The binder covers a helical surface on a DUF1858 domain-containing protein from Bacillota, where tyrosines and methionines lie among charged and polar side chains. It is a 125-residue nanobody that reaches this surface with its three loops, CDR1, CDR2 and CDR3. All structures and binding changes described here come from computation, and none has been measured.

Target sequence: MARTITKDMLIPEILEMDPYIANMLMAQGMHCISCYAAAGESLAEAMFVHGYSADDIDVMVNELNDYLKQKEEYEAENDAEARKAAGVEPADASSENV

Starting nanobody: QVQLQESGGGLVQAGGSLRLSCAASGHTFGIQVMGWFRQAPGKEREFVGAILWFEDKISYADSVKDRFTISRDNAKNTVYLEMNNLKPEDTAVYYCAASRRILRDMSRPEEFDYWGQGTQVTVSS

The predicted pose of the binder on its target:
């Protein structure tokens, strides 16, 4: 799934994609995420207000997209495990090393 | 670029309790897992427990699951290890570890990118 964040996306759009991103931003000092969401600011605008450089914004965007990619893969594995438990049983559950 | 600082270690009598803290600083917003490992002299580093950040999933080693509790500070990249009913065999250097990867198996030390310097816990009989 190719859901990606850009620096020009609005904070409310980003939080609709993944509410946990608010926690990631607050841990880095953006502690009034609801204020930026209410004002309709973009990620870049909110970060500039906090004194972040253009380079810092690019790093943040990359980290957020890496998180989304990893979470997608993790959830896909959860779905595969759920289908296995509810559906046709694979013949061999004993062969894989940990 | 990420620094982990453990605190709270020390000397305690068997049956006693200690609370360890680990605070992450630096470039921390990519951290997805934080946890604890320990190493006694002459032994390999052993998993104690870890927490997956985004869903608060916690895993413990079987040897400690009834006595140790991991928690975190919601507003900070800080994890705690509350150790109760301590035994002499719990004597070790306790290391905080962190990963930028969402891990399904958090017990493997090779999956952790960042390590603290360790804090000594000594349990006397």
């Amino acid at each position: 799934m190719a859901r990606t964040i850009t620096k020009d996306m609005l904070i409310p759009e980003i939080l609709e994609m993944d509410p946990y991103i608010a926690n990631m931003l607050m841990a880095q000092g953006m502690h009034c995420i609801s204020c930026y969401a209410a004002a309709g600011e973009s990620l870049a605008e909110a970060m500039f207000v906090h004194g972040y450089s253009a380079d810092d914004i690019d790093v943040m965007v990359n980290e957020l997209n890496d998180y989304l990619k990893q979470k997608e893969e993790y959830e896909a594995e959860n779905d595969a495990e759920a289908r296995k438990a509810a559906g046709v049983e694979p013949a061999d559950a004993s062969s894989e090393n940990v | 670029q990420v620094q982990l600082q453990e605190s709270g270690g020390g000397l305690v009598q068997a049956g006693g309790s200690l609370r360890l803290s680990c605070a992450a600083s630096g470039h921390t917003f990519g951290i997805q897992v934080m946890g604890w490992f320990r190493q006694a002299p002459g032994k390999e580093r052993e998993f104690v427990g870890a927490i997956l950040w985004f869903e608060d999933k916690i895993s413990y080693a079987d040897s400690v699951k009834d006595r140790f509790t991991i928690s975190r500070d919601n507003a900070k990249n800080t994890v705690y290890l509350e150790m109760n009913n301590l035994k002499p065999e719990d004597t070790a250097v306790y290391y905080c570890a962190a990963s930028r990867r969402i891990l399904r198996d958090m017990s493997r030390p090779e999956e952790f990118d960042y390590w603290g310097q360790g804090t000594q816990v000594t349990v006397s009989s």

Numbering is sequential along each chain and follows no antibody scheme. Replacements are always in the binder, and each variant is compared with the parent sequence, the best design up to that point.

## Position 104

Can lysine stand in for arginine in R104K? In CDR3, R104 lies against the target's Y74 and E77, forms a salt bridge with E77, and hydrogen-bonds to N78 and the Y74 backbone.

Predicted affinity is about the same, and the parent sequence stays. K104 still touches Y74 and bonds to N78, but pairs with E81. Either long, positive side chain seems able to find an acidic partner here.

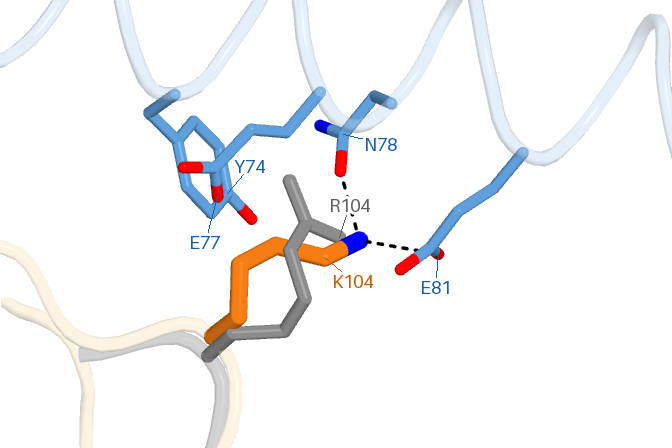
R104K beside target Y74, E77, N78 and E81, with the old side chain gray, the new one orange and target residues blue. Each close-up shows one of several predicted models, with close polar atoms joined by dashes; some don't hold up in repeat predictions, and the text doesn't count them.

## Positions 29, 52 and 100

What do F29T, L52F and R100N do together? F29 in CDR1 rests on the target's Q28, V59, M60 and E63, and L52 in CDR2 on Y74. R100 in CDR3 forms a salt bridge with E63 and a backbone hydrogen bond to Q70.

The variant scores below the parent sequence and has no reliable modelled placement. Shrinking residue 29, enlarging 52 or removing the charge at 100 could each be responsible.

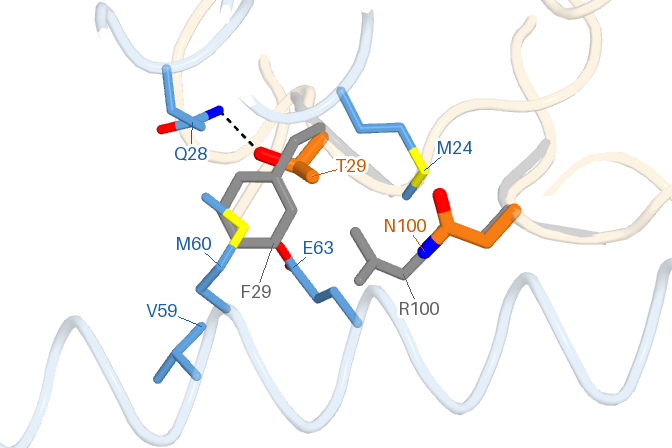
F29T and R100N with target M24, Q28, V59, M60 and E63.

## Positions 29, 52 and 108

How does F29H fare with L52Y and R108V? F29 and L52 make the contacts just described, while R108 in CDR3 has no lasting contact with the target.

The combination is expected to hurt, and its position on the target is uncertain. Like the previous variant, it makes 29 more polar and 52 aromatic, so either may be at fault.

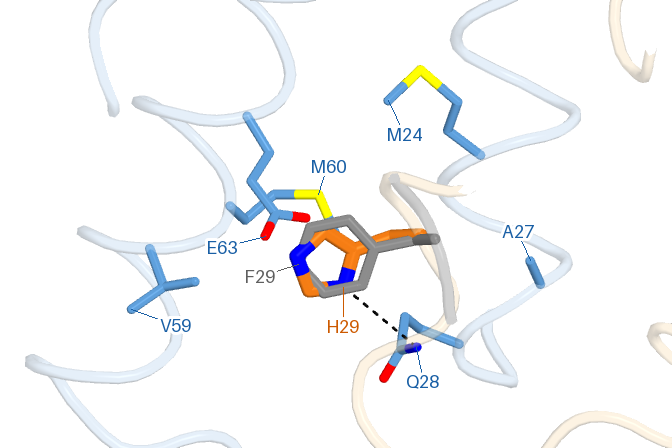
F29H with target M24, A27, Q28, V59, M60 and E63.

## Position 53

Does W53L matter, when W53 in CDR2 only grazes the target's Y20?

Predicted affinity increases, and this variant becomes the parent sequence. Leucine also just grazes Y20, so the contacts do not explain the gain.

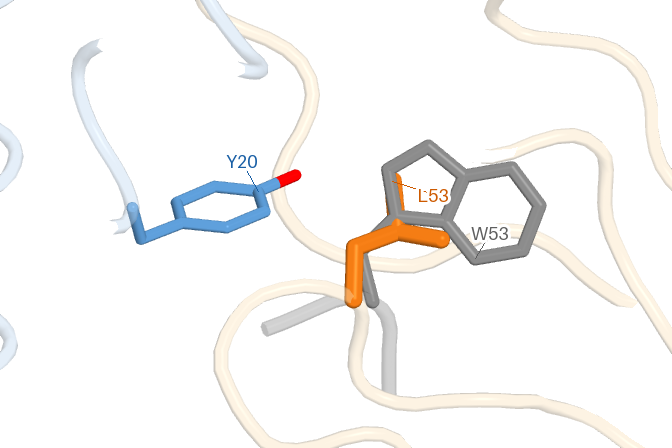
W53L beside target Y20.

## Position 32

What comes of Q32I, which replaces a CDR1 glutamine lying against the target's Y67?

This variant scores below the parent sequence. I32 still meets Y67, while binder I31 gains a backbone hydrogen bond to Y20 and L53 settles against that ring. These contacts do not account for the loss, though the site may prefer a polar side chain.

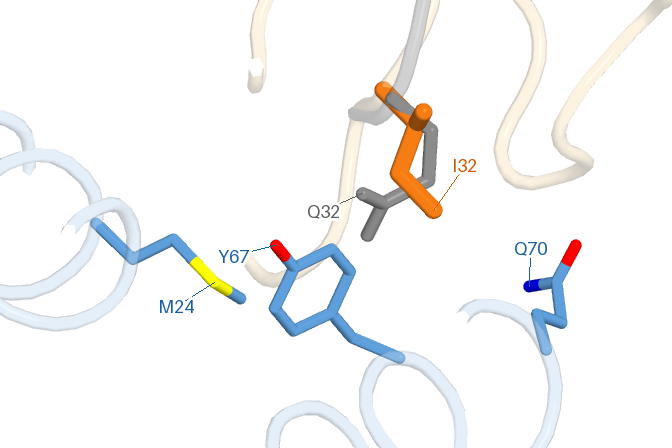
Q32I with target M24, Y67 and Q70.

## Positions 26, 32 and 104

What if G26F, Q32H and R104K are combined? G26 in CDR1 brushes the target's Q28, Q32 leans on Y67, and R104 engages Y74, E77 and N78.

Together they are expected to help, and all three enter the parent sequence. F26 makes no stable contact, H32 rests on Y67, and K104 keeps its neighbours while moving the salt bridge from E77 to E81. Histidine's polar ring may suit the tyrosine, and R104K alone was neutral earlier, but the source of the gain is not isolated.

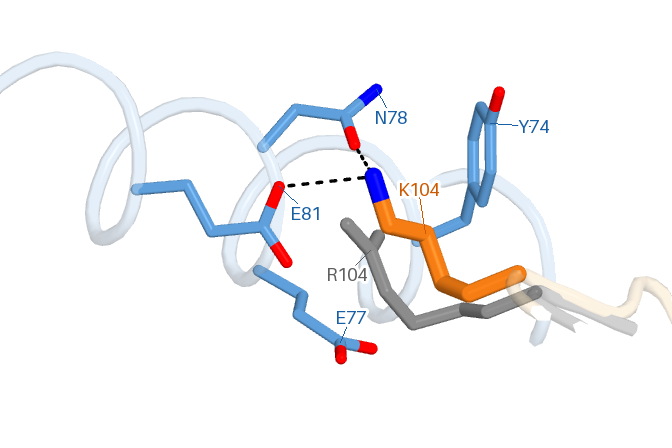
R104K with target Y74, E77, N78 and E81.

## Positions 29, 53 and 54

What follows from F29W, L53I and F54L? F29 covers the patch around the target's M60, and L53 skims Y20. F54 in CDR2 sits against Y20, Y67, K71 and Y74.

Predicted affinity decreases. W29 and I53 keep the earlier contacts, but L54 no longer reaches Y74, a plausible though unproven cause.

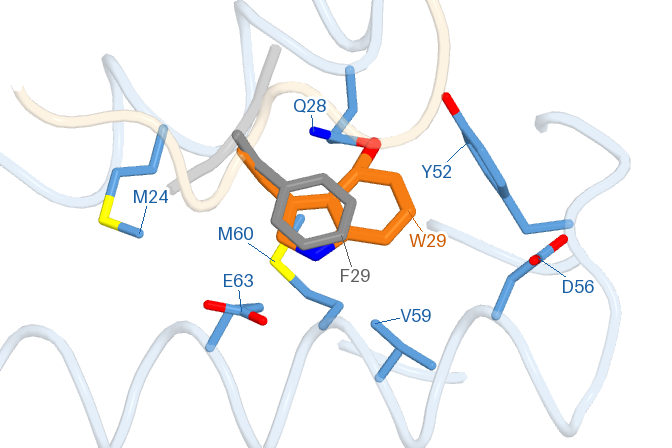
F29W with target M24, Q28, Y52, D56, V59, M60 and E63.

## Position 29

Does this site need a ring? F29L removes the one touching the target's Q28, V59, M60 and E63.

The variant scores level with the parent sequence and is not adopted. L29 trades V59 for M24 and keeps the rest, suggesting that hydrophobic bulk matters more here than aromaticity.

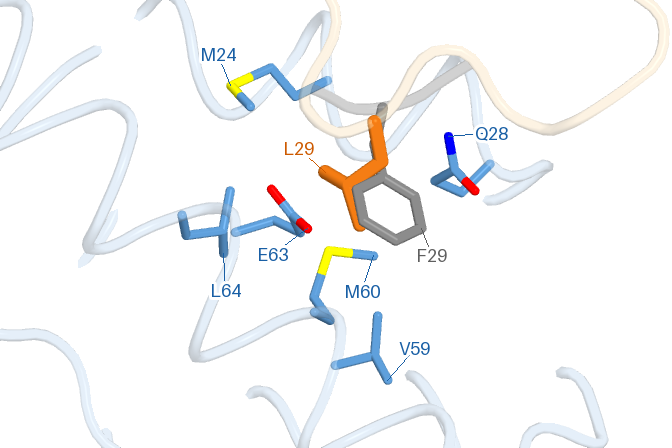
F29L with target M24, Q28, V59, M60, E63 and L64.

## Positions 53, 54 and 55

How does CDR2 respond to L53M, F54R and E55D? L53 is at the edge of the target's Y20, F54 lies among the tyrosines and K71, and E55 both touches and hydrogen-bonds to Y74.

Predicted affinity decreases sharply. M53 gains a backbone hydrogen bond to Y20, and R54 bonds to Y67 and forms salt bridges with D18 and E75. However, R54 leaves Y74 and brings positive charge close to K71, while the shorter D55 hardly reaches Y74. The new polar contacts apparently cannot offset these costs.

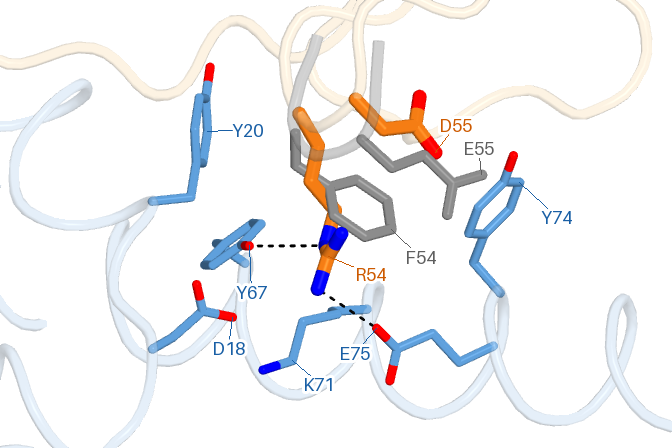
F54R and E55D with target D18, Y20, Y67, K71, Y74 and E75.

## Positions 53, 55 and 102

What is the effect of L53I, E55M and I102H? L53 skims the target's Y20 and E55 bonds to Y74. I102 in CDR3 nestles against Y67, Q70, K71 and Y74, with its backbone bonded to Q70.

The variant scores far below the parent sequence, with no dependable binding geometry. Methionine cannot reproduce glutamate's hydrogen bond and histidine may fit poorly in isoleucine's place, but these effects cannot be separated.

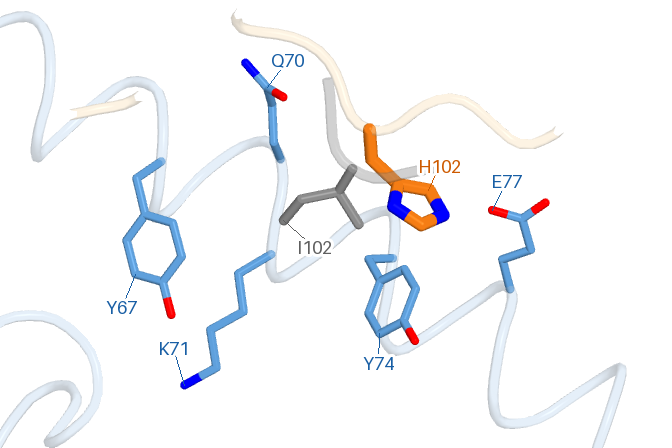
I102H with target Y67, Q70, K71, Y74 and E77.

## Position 54

What does F54D do on its own to the position facing the target's Y20, Y67, K71 and Y74?

It is expected to hurt badly. D54 touches only Y20 and Y67 and forms no salt bridge with K71. A small, charged group probably cannot replace a broad nonpolar ring among these tyrosines.

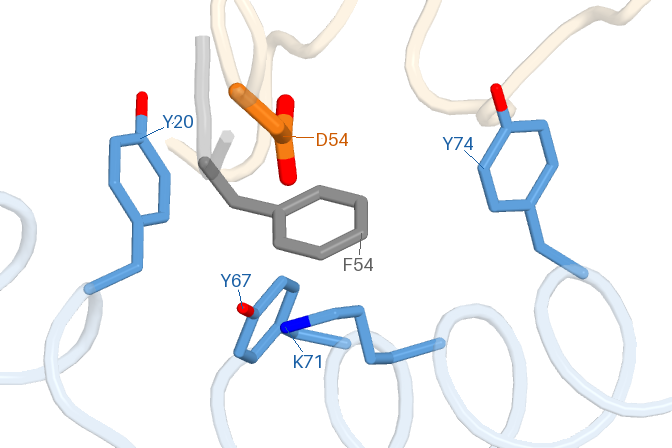
F54D with target Y20, Y67, K71 and Y74.

## Positions 52, 53 and 101

How do L52Y, L53D and R101P fare? L52 rests on the target's Y74, whereas L53 and CDR3's R101 only brush Y20 and Q70, respectively.

Predicted affinity decreases steeply, and the modelled complex is unreliable. Every variant with a ring at 52 has lost ground, always alongside other replacements. Here the new charge or a proline-constrained loop could also be the cause.

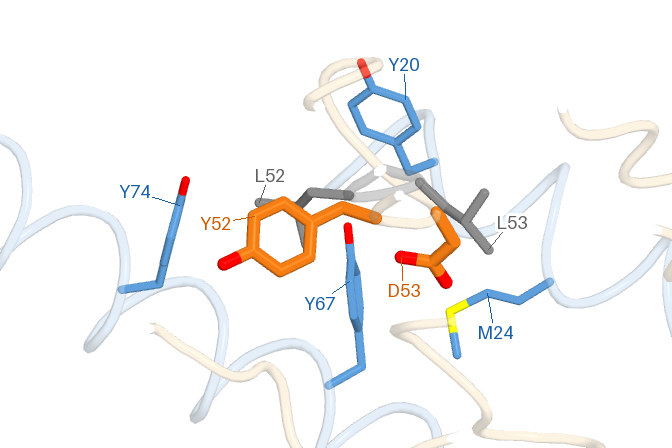
L53D and L52Y with target Y20, M24, Y67 and Y74.

## Positions 29, 52 and 54

What happens when F29L joins L52K and F54G? F29 lies on the target's M60 patch, L52 on Y74, and F54 across the tyrosines and K71.

This variant scores well below the parent sequence. L29 sits as it did alone, when it was neutral. K52 touches and hydrogen-bonds to Y74, but binder E55 loses its bond there, and G54 scarcely meets Y20 and Y67. The missing ring at 54 is the likeliest cause.

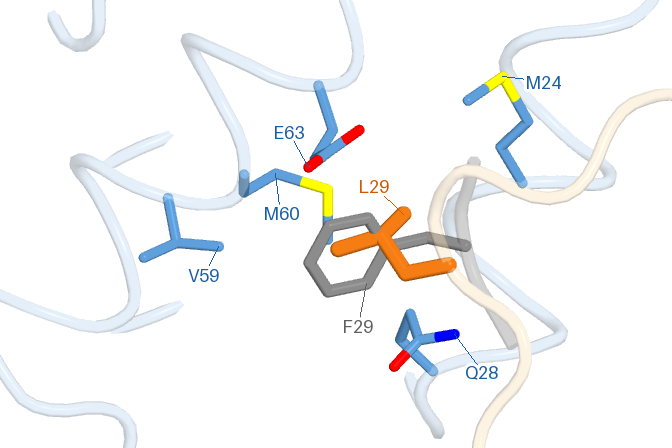
F29L with target M24, Q28, V59, M60 and E63.

## Positions 54, 101 and 104

What do F54P, R101T and K104R bring? F54 occupies the target's tyrosine cluster, R101 grazes Q70, and K104 contacts Y74, E77, N78 and E81.

The set is expected to hurt greatly, and no trustworthy placement emerges. Since arginine and lysine were comparable at 104, suspicion falls mainly on proline, which removes the aromatic ring and restricts the backbone.

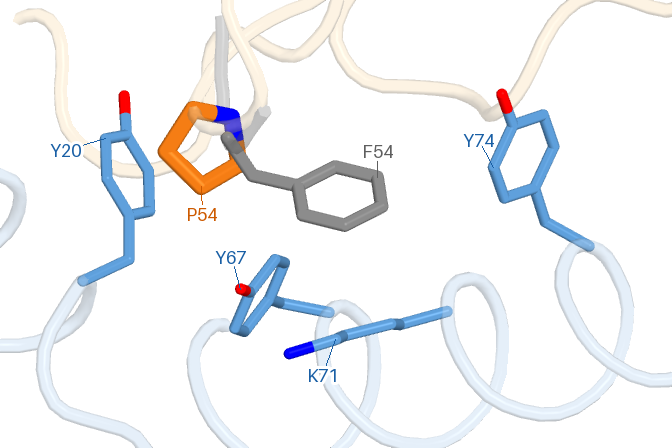
F54P laid onto the parent's pose, with target Y20, Y67, K71 and Y74.

## Position 101

Does R101K alter anything, given that R101 only skims the target's Q70?

Predicted affinity holds about steady, and the parent sequence is retained. Lysine keeps the charge and the same light contact, so the target probably sees little difference.

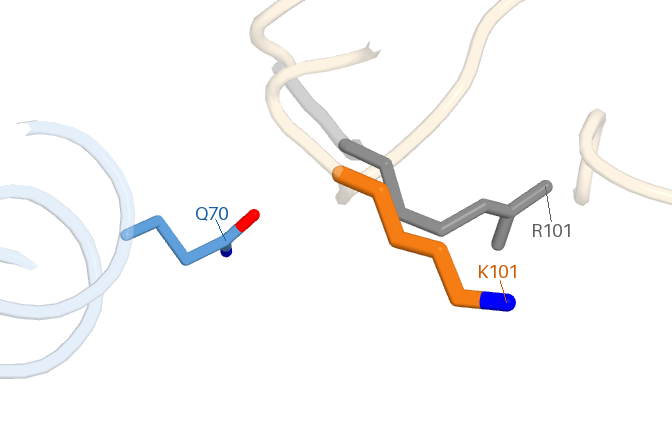
R101K beside target Q70.

## Positions 26 and 30

How does CDR1 respond to F26G with G30S? F26 has no persistent target contact, and G30 lightly touches the target's M24 and E63.

The pair scores above the parent sequence and is carried forward. The restored G26 makes a backbone hydrogen bond to Q28, S30 rests against E63, and binder F29 now reaches M24 too. The loop seems to seat more closely, though neither replacement can take sole credit.

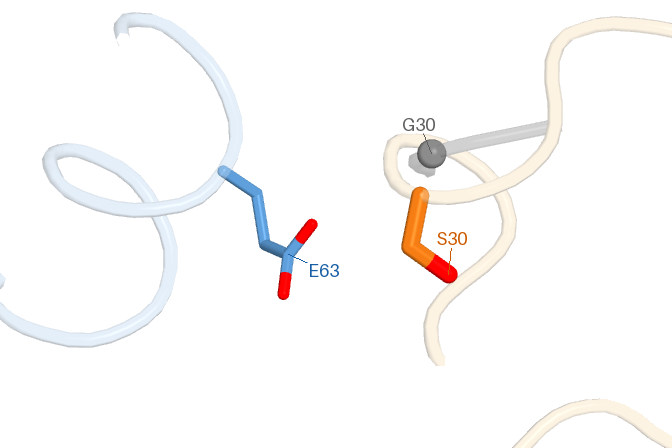
G30S beside target E63.

## Position 55

What does E55F do, putting a ring in place of the glutamate that touches and hydrogen-bonds to the target's Y74?

Predicted affinity decreases greatly. F55 finds no stable contact, and in CDR1, G26 and T28 lose their bonds to Q28 while S30 leaves E63. The bond to Y74 may help position the whole nanobody.

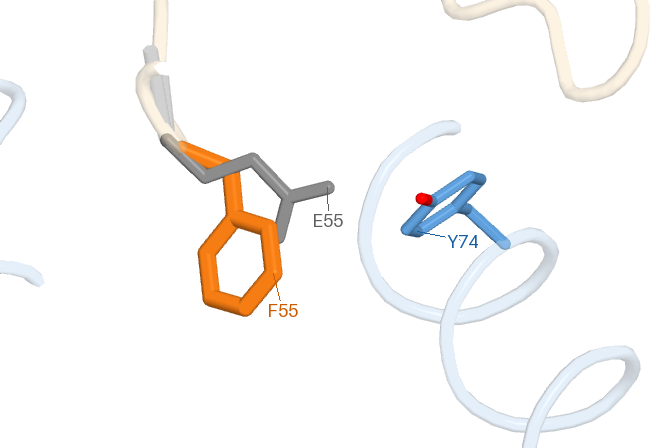
E55F beside target Y74.

## The resulting design and what the target wants

The best design carries G30S, Q32H, W53L and R104K. It scores far above the starting nanobody, and its interface is predicted with confidence.

Final sequence: QVQLQESGGGLVQAGGSLRLSCAASGHTFSIHVMGWFRQAPGKEREFVGAILLFEDKISYADSVKDRFTISRDNAKNTVYLEMNNLKPEDTAVYYCAASRRILKDMSRPEEFDYWGQGTQVTVSS

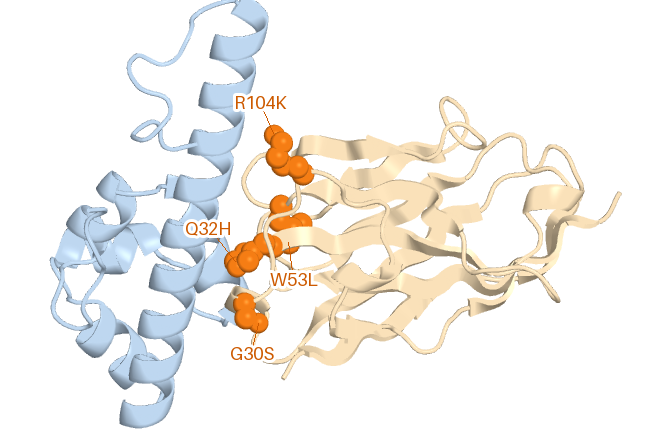
The final complex, with the target pale blue, the binder pale orange and side chains that differ from the start as orange spheres.

The predictions favor phenylalanine at binder position 54, against the target's Y20, Y67, K71 and Y74, and glutamate at 55, long enough to hydrogen-bond to Y74. L52 and I102 complete the nonpolar cover of this region and R100 pairs with E63, although none of these three was varied alone.

In CDR1, the predictions favor phenylalanine or leucine at 29 over the M60 patch, and glutamine or histidine, rather than isoleucine, at 32 beside Y67. G26 and T28 supply hydrogen bonds to Q28, with a small S30 against E63. At the margins, leucine is preferred to tryptophan at 53, and either lysine or arginine serves at 101 and at 104, which faces the acidic E77 and E81.

The clearest things to avoid are a small or charged residue at 54 and the loss of glutamate's hydrogen bond at 55. Rings at 52 and polar residues at 29 also look unfavorable, on the weaker evidence of combined replacements.